The starting design is a 124-residue nanobody (VHH), and its target is a DUF6916 domain-containing protein, or possibly one domain of it, from a Pseudomonadota bacterium. All structures and binding outcomes here are computed, not measured. Residues are numbered sequentially along each chain, with no antibody numbering scheme.

Target: MIDQLQKNSFEPHLHTIFTIHPEGVEEPVEVTLVEVVGSESKAMTQFSALFKAAAGVFLPQGTYRIGHKQMGKHDLFLVPVVDTEGGADPLYQAAFSRLNNTNDKK

Starting design: QVQLQESGGGLVQAGGSLRLSCAASEHISSFNAMGWFRQAPGKEREFVAAINSSVGITYYADSVKGRFTISRDNAKRTQYLQMSSLKPEDTAVYYCAAIAPSRIRLTAERVDYWGQGTQVTVSS

In silico complex, binder last:
Amino acid sequence: MIDQLQKNSFEPHLHTIFTIHPEGVEEPVEVTLVEVVGSESKAMTQFSALFKAAAGVFLPQGTYRIGHKQMGKHDLFLVPVVDTEGGADPLYQAAFSRLNNTNDKK
Amino acid sequence: QVQLQESGGGLVQAGGSLRLSCAASEHISSFNAMGWFRQAPGKEREFVAAINSSVGITYYADSVKGRFTISRDNAKRTQYLQMSSLKPEDTAVYYCAAIAPSRIRLTAERVDYWGQGTQVTVSS
């Protein structure tokens, strides 16, 4: 089980290509990791990763299998988000928020 | 059968405005995305604007940003293209376009549903 994605899992791969595999017969979608923000503490992990797709790509909100040459395959929940800088390319956010291990059992 | 029907085209002087409408036979939420393409004589059909169905985020070609606005009225099953500050180079046949829920690409080669087109002519 790969259930331990952290901010530093993504940071080395900024500006690299990830491949999204939508269900069905659609061709895979290449996206670029353009931003990782947030923090991880002893008590909590809270961060987000932002992916940019080519113009004309419209992924509905949902969980997708995402692959990367170094990180392997992961299922990520992606949400379309507005580009506050006004760019034309679609943006998708994966957000991570969890209590860390010692606090989850209570 | 999905049907898309454009209206609102016509002749307008440079600097003028037009509002195009595209009525769909299905509720707009039945599409993953809708948009507009245009084709000038002798040119390939090019992307103009799009709106995703789920959250209503809009996207524009660089050539029309700040001048055109795409919007929708789900109750009327209609999307709109408000065109302002029109230029002679905006002269084209404008096509309403949509993709099915299983399709993720709104490109000229991947559009599932096209309207028949409406002519927009911008005179100098």
């Amino acid at each position: 089980m790969i259930d331990q994605l952290q901010k530093n899992s993504f940071e080395p791969h900024l500006h690299t290509i990830f491949t999204i595999h939508p269900e069905g017969v659609e061709e895979p979608v290449e996206v670029t990791l353009v931003e990782v923000v947030g923090s991880e503490s002893k008590a909590m992990t809270q961060f987000s990763a932002l992916f940019k797709a080519a113009a004309g790509v419209f992924l509905p909100q949902g969980t997708y299998r995402i692959g990367h040459k170094q990180m392997g395959k992961h299922d990520l929940f992606l949400v379309p988000v507005v580009d506050t800088e006004g760019g034309a390319d679609p943006l998708y956010q994966a957000a991570f928020s969890r209590l860390n291990n010692t606090n989850d059992k209570k | 059968q999905v049907q898309l029907q454009e209206s609102g085209g016509g002749l307008v002087q440079a600097g003028g405005s037009l509002r195009l409408s595209c009525a769909a036979s299905e509720h707009i939420s039945s599409f993953n995305a809708m948009g507009w393409f245009r084709q000038a004589p002798g040119k390939e059909r090019e992307f103009v604007a799009a709106i995703n169905s789920s959250v209503g985020i809009t996207y524009y070609a660089d050539s029309v940003k700040g001048r055109f606005t795409i919007s929708r009225d789900n109750a009327k099953r209609t999307q709109y293209l408000q065109m302002s500050s029109l230029k002679p180079e905006d002269t084209a046949v404008y096509y309403c376009a949509a993709i099915a829920p299983s399709r993720i690409r709104l490109t000229a080669e991947r559009v599932d549903y096209w309207g028949q087109g409406t002519q927009v002519t911008v005179s100098s």

The nanobody sits around Phe58, in a target loop. Binder residues Ala33, Ala50, Asn52, Tyr59 and Leu106 surround the ring, while Asn32 and Ile104 hydrogen-bond to that residue's backbone. In CDR2, Ile57 lies across target Pro80, Val81 and Val82. In CDR3, Arg103 and Arg110 form salt bridges with target Glu26 and Glu27, respectively. Each variant is made from the current lead, initially this design, and compared with it.

## Variant 1

Say V55T goes into the binder. Gain, loss, or no real change in binding?

Prediction: Gain. In CDR2, both Val55 and Thr55 only graze target Pro80, so the contacts do not explain it. Threonine trades a methyl for a hydroxyl, which may suit a partly exposed site. This variant becomes the current lead.

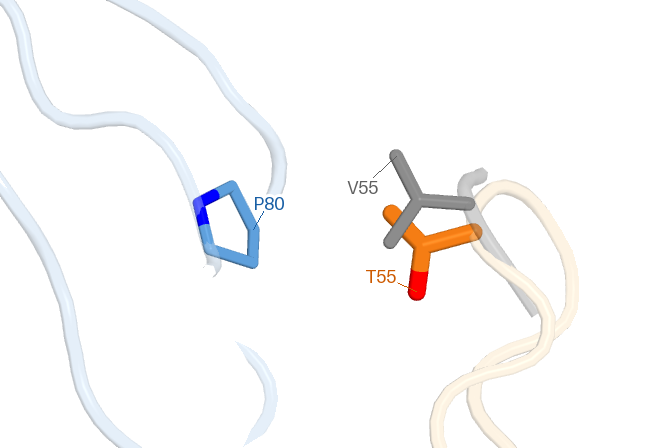
V55T beside target Pro80, with the old side chain gray, the new one orange and target residues blue. Only one of the repeated predictions is pictured each time, with dashes for its possible hydrogen bonds; the text follows the consensus of the predictions, so the two can differ.

## Variant 2

What is your verdict on R110K: a help, a hindrance, or neither?

Prediction: Neither, really. Lysine keeps the positive charge in CDR3 but only brushes target Glu27, where arginine makes a salt bridge. That bridge appears to contribute little. The current lead stays.

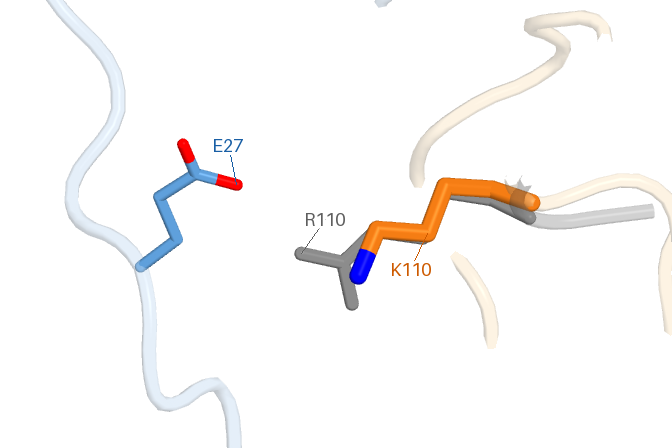
R110K near target Glu27.

## Variant 3

In what direction, if any, would R105Y with R110K move binding?

Prediction: Upward. In CDR3, Arg105 pairs with target Glu27 and hydrogen-bonds to the target's Pro28 backbone. Tyr105 instead rests against target Val57, while Lys110 here keeps the Glu27 bridge. Binder Tyr59 and Tyr60 also gain contact with target Ala88, and Ile104 with target Phe58.

Since R110K alone changes little, tyrosine probably drives the gain by covering a hydrophobic side chain. Both substitutions enter the current lead.

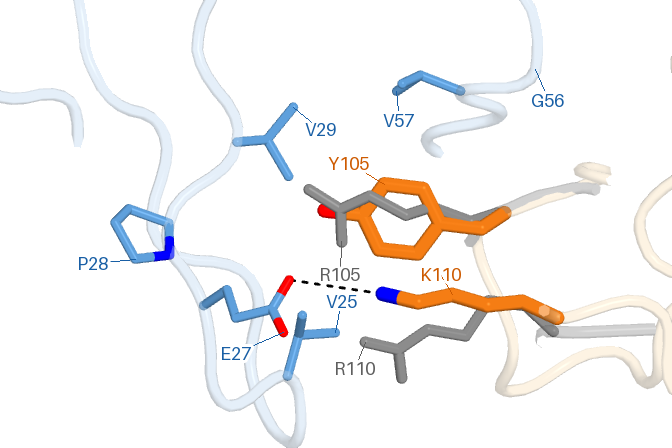
R105Y and R110K near target Glu27, Pro28 and Val57.

## Variant 4

What do A50T and L106F together do to binding?

Prediction: They weaken it greatly. Ala50 in CDR2 and Leu106 in CDR3 both touch target Phe58, and Leu106 also makes a backbone hydrogen bond with target Gly56. The variant has no reliable docked structure. Enlarging both may crowd Phe58, though this pair cannot apportion the loss. Neither is kept.

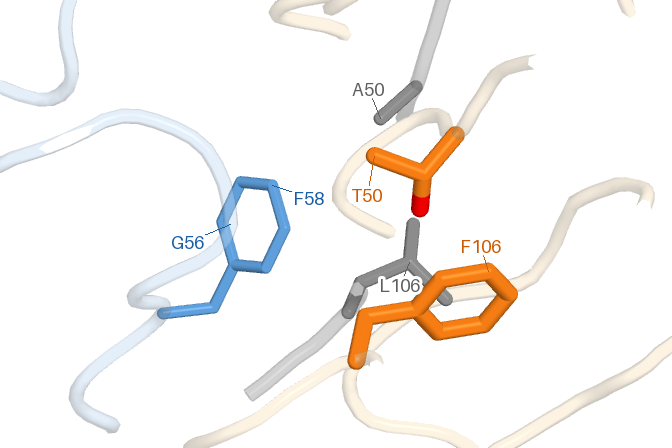
L106F and A50T near target Gly56 and Phe58.

## Variant 5

Does binding survive A50F with I104F intact?

Prediction: No, it weakens sharply. Ala50 borders target Phe58, while Ile104 in CDR3 nestles among target Val25, Phe58 and Leu59. With both replaced, the binder's placement becomes uncertain. The added rings may not fit, but either substitution could be responsible. Both are dropped.

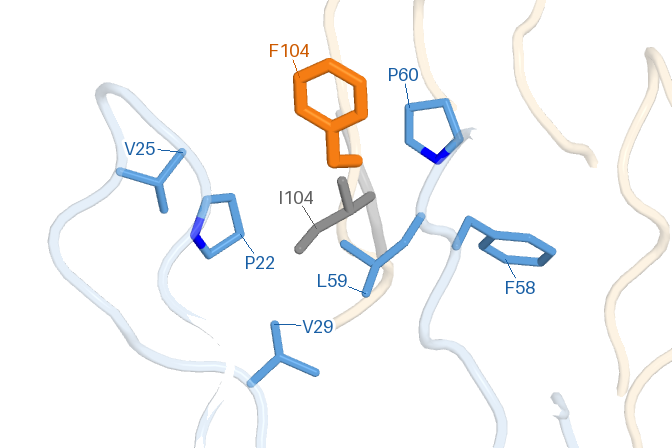
I104F among target Val25, Phe58 and Leu59.

## Variant 6

Is binding lost with I28L?

Prediction: No, it is preserved. Neither isoleucine nor leucine at this CDR1 position makes lasting contact with the target, and the two have the same size and similar chemistry. The current lead retains Ile28.

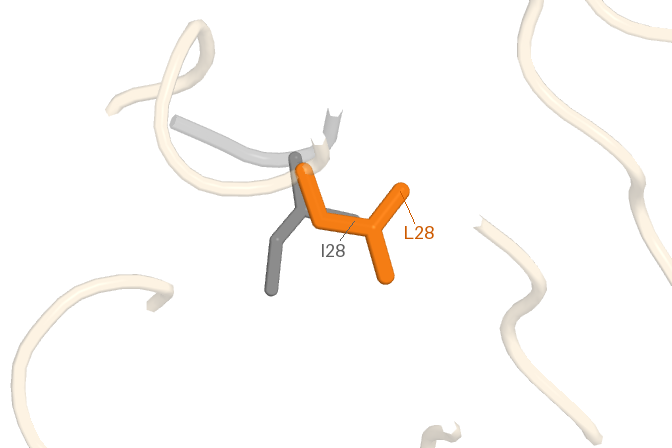
I28L, with no target residue close enough to show.

## Variant 7

Suppose the binder takes S54A and A100P. Gain, loss, or no real change?

Prediction: Gain. Neither position 54 in CDR2 nor position 100 in CDR3 consistently touches the target, before or after, so contacts offer no explanation. Proline might stiffen CDR3 in a useful shape, but the two effects cannot be separated. Both join the current lead.

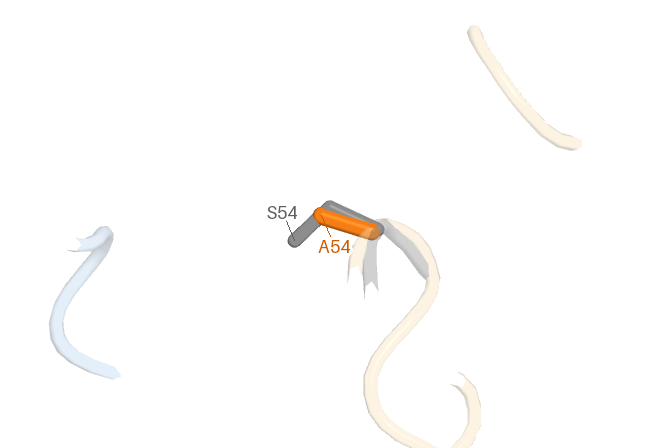
S54A, with no target residue near enough to appear.

## Variant 8

Is Y105H with L106I a help, a hindrance, or neither?

Prediction: A major hindrance. Tyr105 covers target Val57, and Leu106 meets target Gly56 and Phe58. The variant yields no trustworthy binding arrangement. Histidine is smaller and more polar than tyrosine, and isoleucine branches closer to the backbone than leucine, so either could unsettle this stretch of CDR3. The current lead stands.

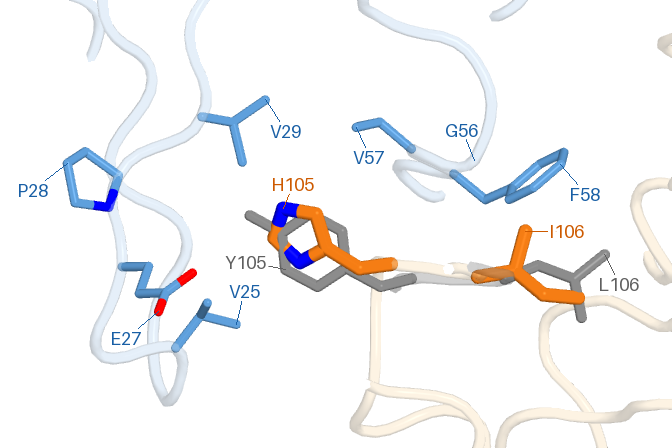
Y105H and L106I beside target Gly56, Val57 and Phe58.

## Variant 9

Which way, if any, would I104W move binding?

Prediction: Steeply downward. Tryptophan keeps isoleucine's contacts with target Val25, Phe58 and Leu59, including the Phe58 backbone hydrogen bond, and also reaches target Pro22. Binder Lys110 bridges to target Glu27 as well. The added contacts do not account for a loss, though the bulky ring may fit awkwardly. Ile104 stays.

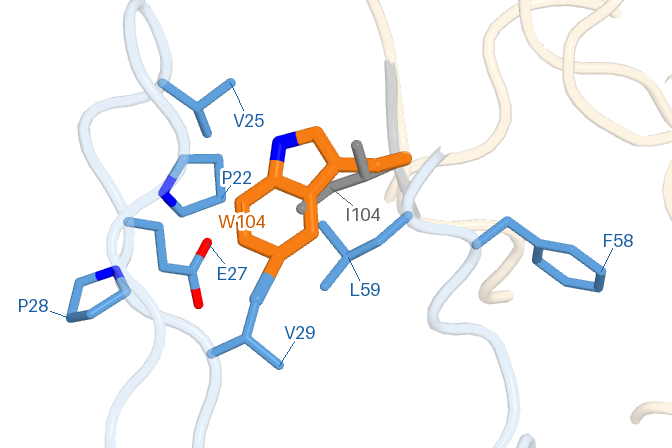
I104W among target Pro22, Val25, Phe58 and Leu59.

## Variant 10

What does I104Y do to binding?

Prediction: It weakens binding. Tyrosine retains the backbone hydrogen bond and touches target Pro22, Val25, Leu59 and Pro60, but gives up isoleucine's packing against target Phe58. The bridge from binder Lys110 to target Glu27 appears again. Taken with tryptophan, this suggests a site better shaped for a compact aliphatic group than a ring. Ile104 is retained.

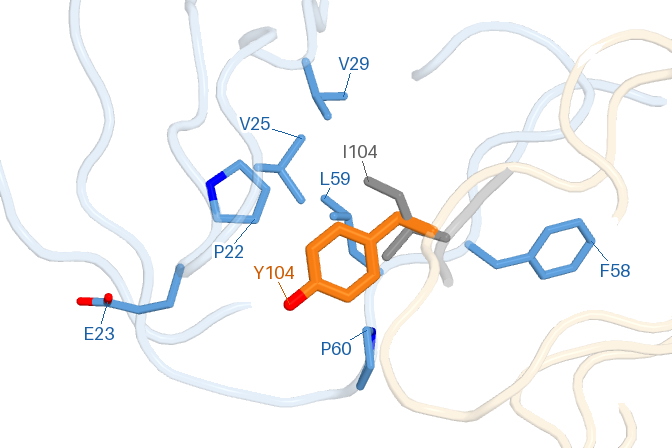
I104Y among target Pro22, Val25, Phe58, Leu59 and Pro60.

## Variant 11

Does binding come through N32P intact?

Prediction: No, it falls a long way. Asn32 in CDR1 hydrogen-bonds to the backbone of target Phe58, and with proline no dependable complex emerges. Proline cannot donate a hydrogen bond and also constrains the loop, and either could explain the loss. Asn32 remains.

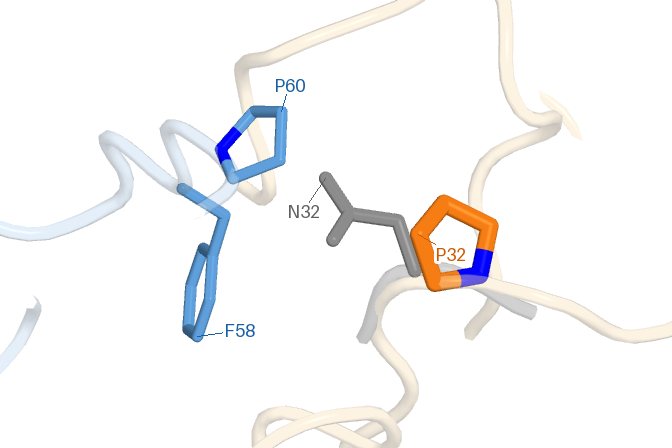
N32P near target Phe58 and Pro60.

## Variant 12

Is binding lost with N32V and L106G?

Prediction: Yes, it declines severely. Valine lacks the amide that links Asn32 to the target's Phe58 backbone, and glycine removes the side chain that Leu106 lays against the ring. The binding mode is unresolved, and either change or both may be the cause. Neither is carried forward.

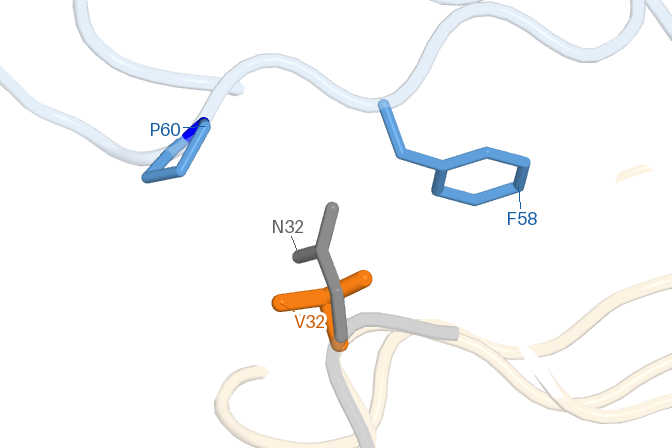
N32V near target Phe58 and Pro60, with the variant laid onto the earlier design's pose.

## Variant 13

Say Y105Q is introduced. Gain, loss, or no real change in binding?

Prediction: A large loss. Tyrosine's contact with target Val57 disappears, and glutamine merely skims target Gly56. It has neither the ring nor the charge with which the original arginine engaged target Glu27, which may leave it little to hold. The current lead keeps Tyr105.

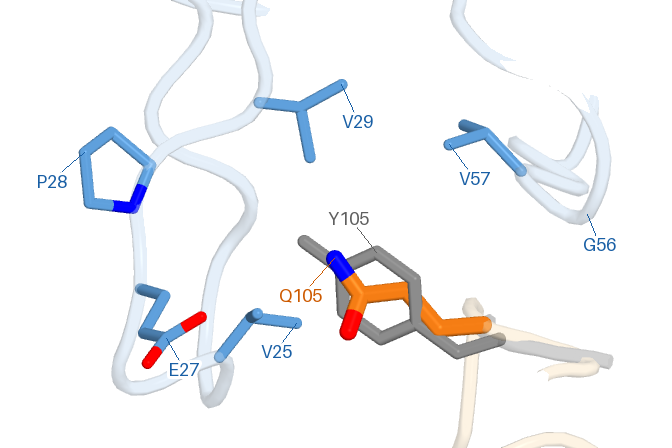
Y105Q near target Gly56 and Val57.

## Variant 14

How would you judge Y59W with L106R: help, hindrance, or neither?

Prediction: A serious hindrance. Tyr59 in CDR2 spans target Phe58, Ala88, Asp89 and Pro90, while Leu106 also flanks Phe58. The variant cannot be placed with confidence. Tryptophan adds bulk and arginine brings charge to a hydrophobic contact, but their effects are not isolated. Both are discarded.

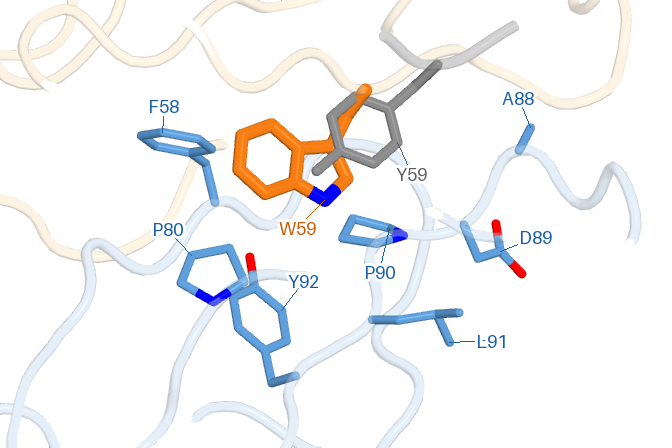
Y59W near target Phe58, Ala88, Asp89 and Pro90.

## Variant 15

In what direction, if any, would N52I with T55V shift binding?

Prediction: Downward. In CDR2, Ile52 touches target Phe58 as asparagine does, but Val55 sits more loosely against target Pro80 than Thr55 now does. Binder Asn32 gains contact with target Pro60, while Tyr59 loses target Ala88. Undoing the earlier favorable V55T plausibly contributes, leaving isoleucine's share unclear. The current lead is unchanged.

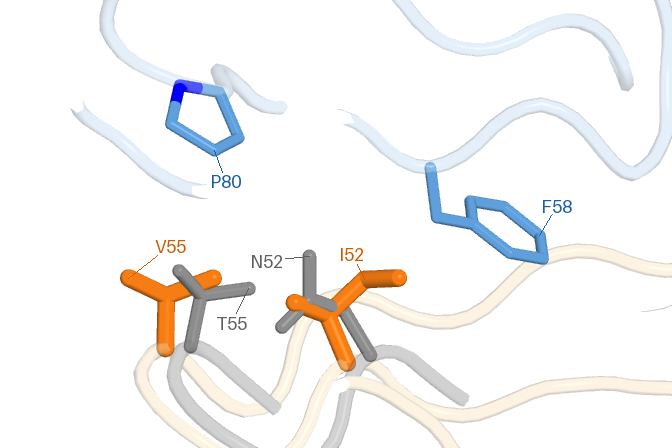
N52I and T55V near target Phe58 and Pro80.

## Variant 16

What effect does I51V have on binding?

Prediction: Nothing notable; binding holds steady. Both side chains at this CDR2 position have only marginal contact with target Phe58, so trimming a carbon probably matters little. Binder Phe47 picks up contact with target Ala88, without evident benefit. Ile51 stays.

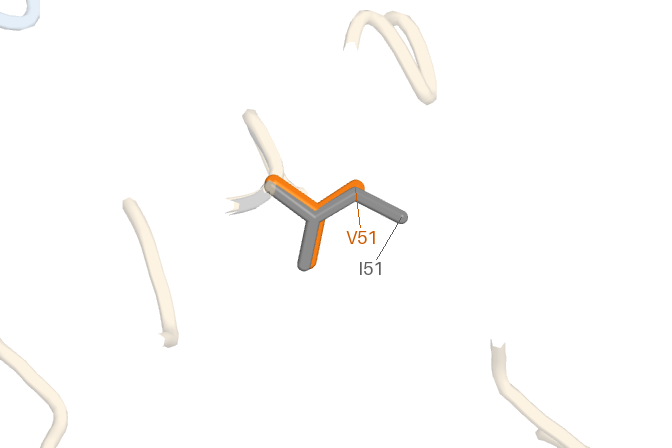
I51V, with no target residue close enough to draw.

## Variant 17

Does binding survive N52V intact?

Prediction: No, it weakens. Valine lies against target Phe58 just as asparagine does, so the contacts do not show why. Both valine and the earlier isoleucine are nonpolar and branch near the backbone, and asparagine's polarity or shape may suit CDR2 better. Asn52 is kept.

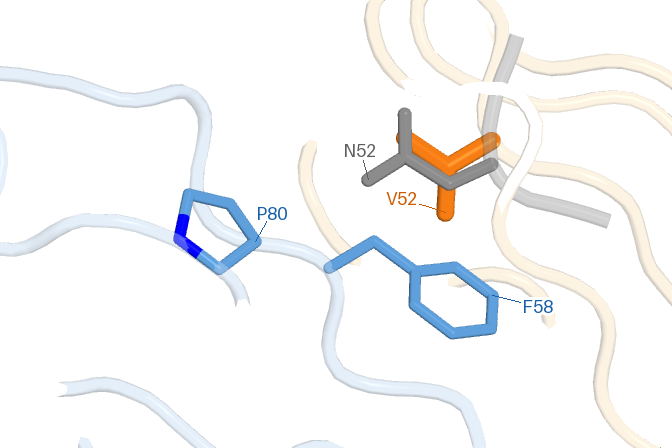
N52V near target Phe58 and Pro80.

## Variant 18

Is binding lost with L106F on its own?

Prediction: Yes, binding declines. Phenylalanine preserves leucine's backbone hydrogen bond to target Gly56 and its contact with target Phe58, and also presses against Gly56. The ring may simply fit less well. The loss is milder than with A50T alongside, hinting that Thr50 adds harm there, although the current lead has changed in between. Leu106 remains.

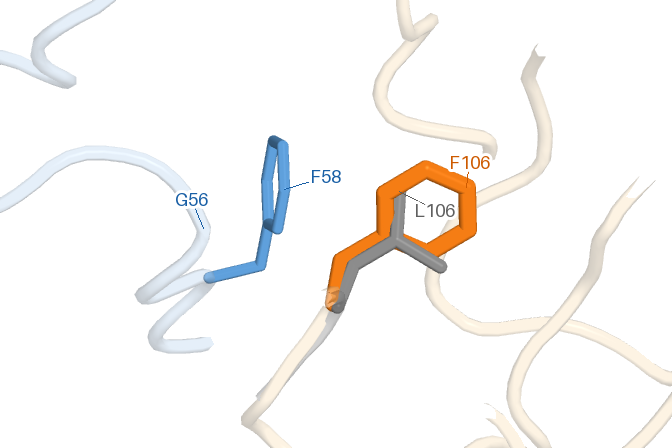
L106F beside target Gly56 and Phe58.

## Variant 19

Suppose Y59H and L106Q go into the binder. Gain, loss, or no real change?

Prediction: A large loss. Tyr59 and Leu106 both line target Phe58, with Tyr59 extending to target Ala88 through Pro90. No convincing complex is modelled for the variant. More polar side chains may shelter Phe58 poorly, though neither substitution can be singled out. Neither is adopted.

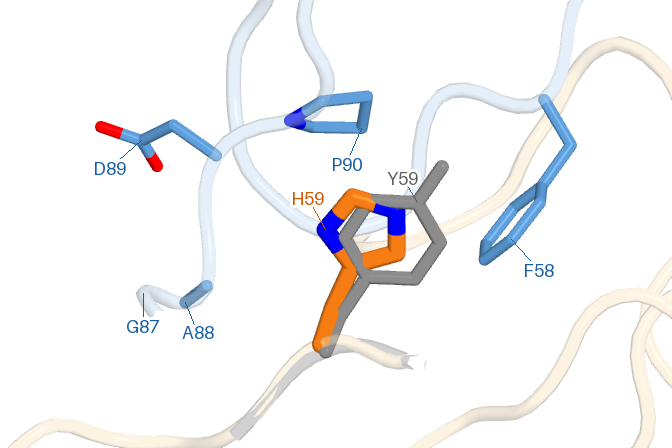
Y59H near target Phe58, Ala88, Asp89 and Pro90, with the variant laid onto the earlier design's pose.

## What the predictions favor

The best design overall is variant 7, carrying S54A, V55T, A100P, R105Y and R110K. It is predicted to bind far better than the starting design, with a confidently modelled interface.

Final design: QVQLQESGGGLVQAGGSLRLSCAASEHISSFNAMGWFRQAPGKEREFVAAINSATGITYYADSVKGRFTISRDNAKRTQYLQMSSLKPEDTAVYYCAAIPPSRIYLTAEKVDYWGQGTQVTVSS

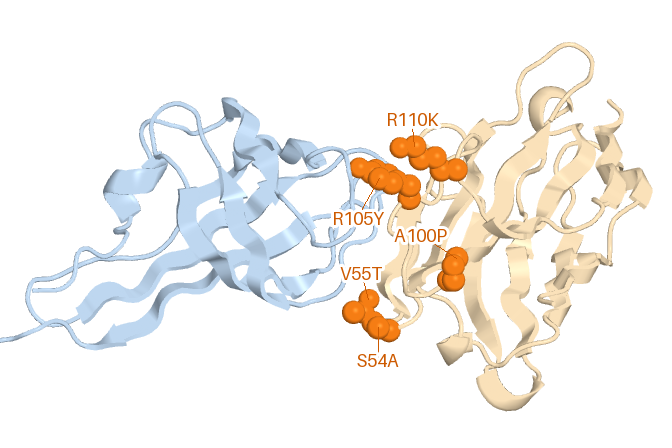
The whole final complex, with the target pale blue, the binder pale orange and side chains that differ from the start as orange spheres.

The predictions favor a close fit around target Phe58. On the binder, that means small alanines at 33 and 50, asparagine at 52, tyrosine at 59 and leucine at 106, with Asn32 hydrogen-bonding to the target backbone. Positions 50 and 59 change only in paired substitutions, and 33 never changes, so those preferences are less certain.

CDR3 holds the same target loop through backbone hydrogen bonds from Ile104 to Phe58 and from Leu106 to Gly56. Position 104 favors a compact hydrophobic side chain, whereas 105 favors a tyrosine ring over target Val57. Binder Thr55 and Ile57 cover the patch at target Pro80, and Tyr59, Tyr60 and Lys65 meet the target loop from Gly86 to Pro90. Ala54 and Pro100 are favored as a pair, without direct contact.

The predictions argue against aromatic rings at 104 or 106, proline at 32, valine at 52, glutamine at 105, and paired changes that crowd, strip or add polarity to the lining around target Phe58. Salt bridges to target Glu26 and Glu27 are absent from the final interface and appear dispensable. Fit around the Phe58 loop seems to matter more than added contacts.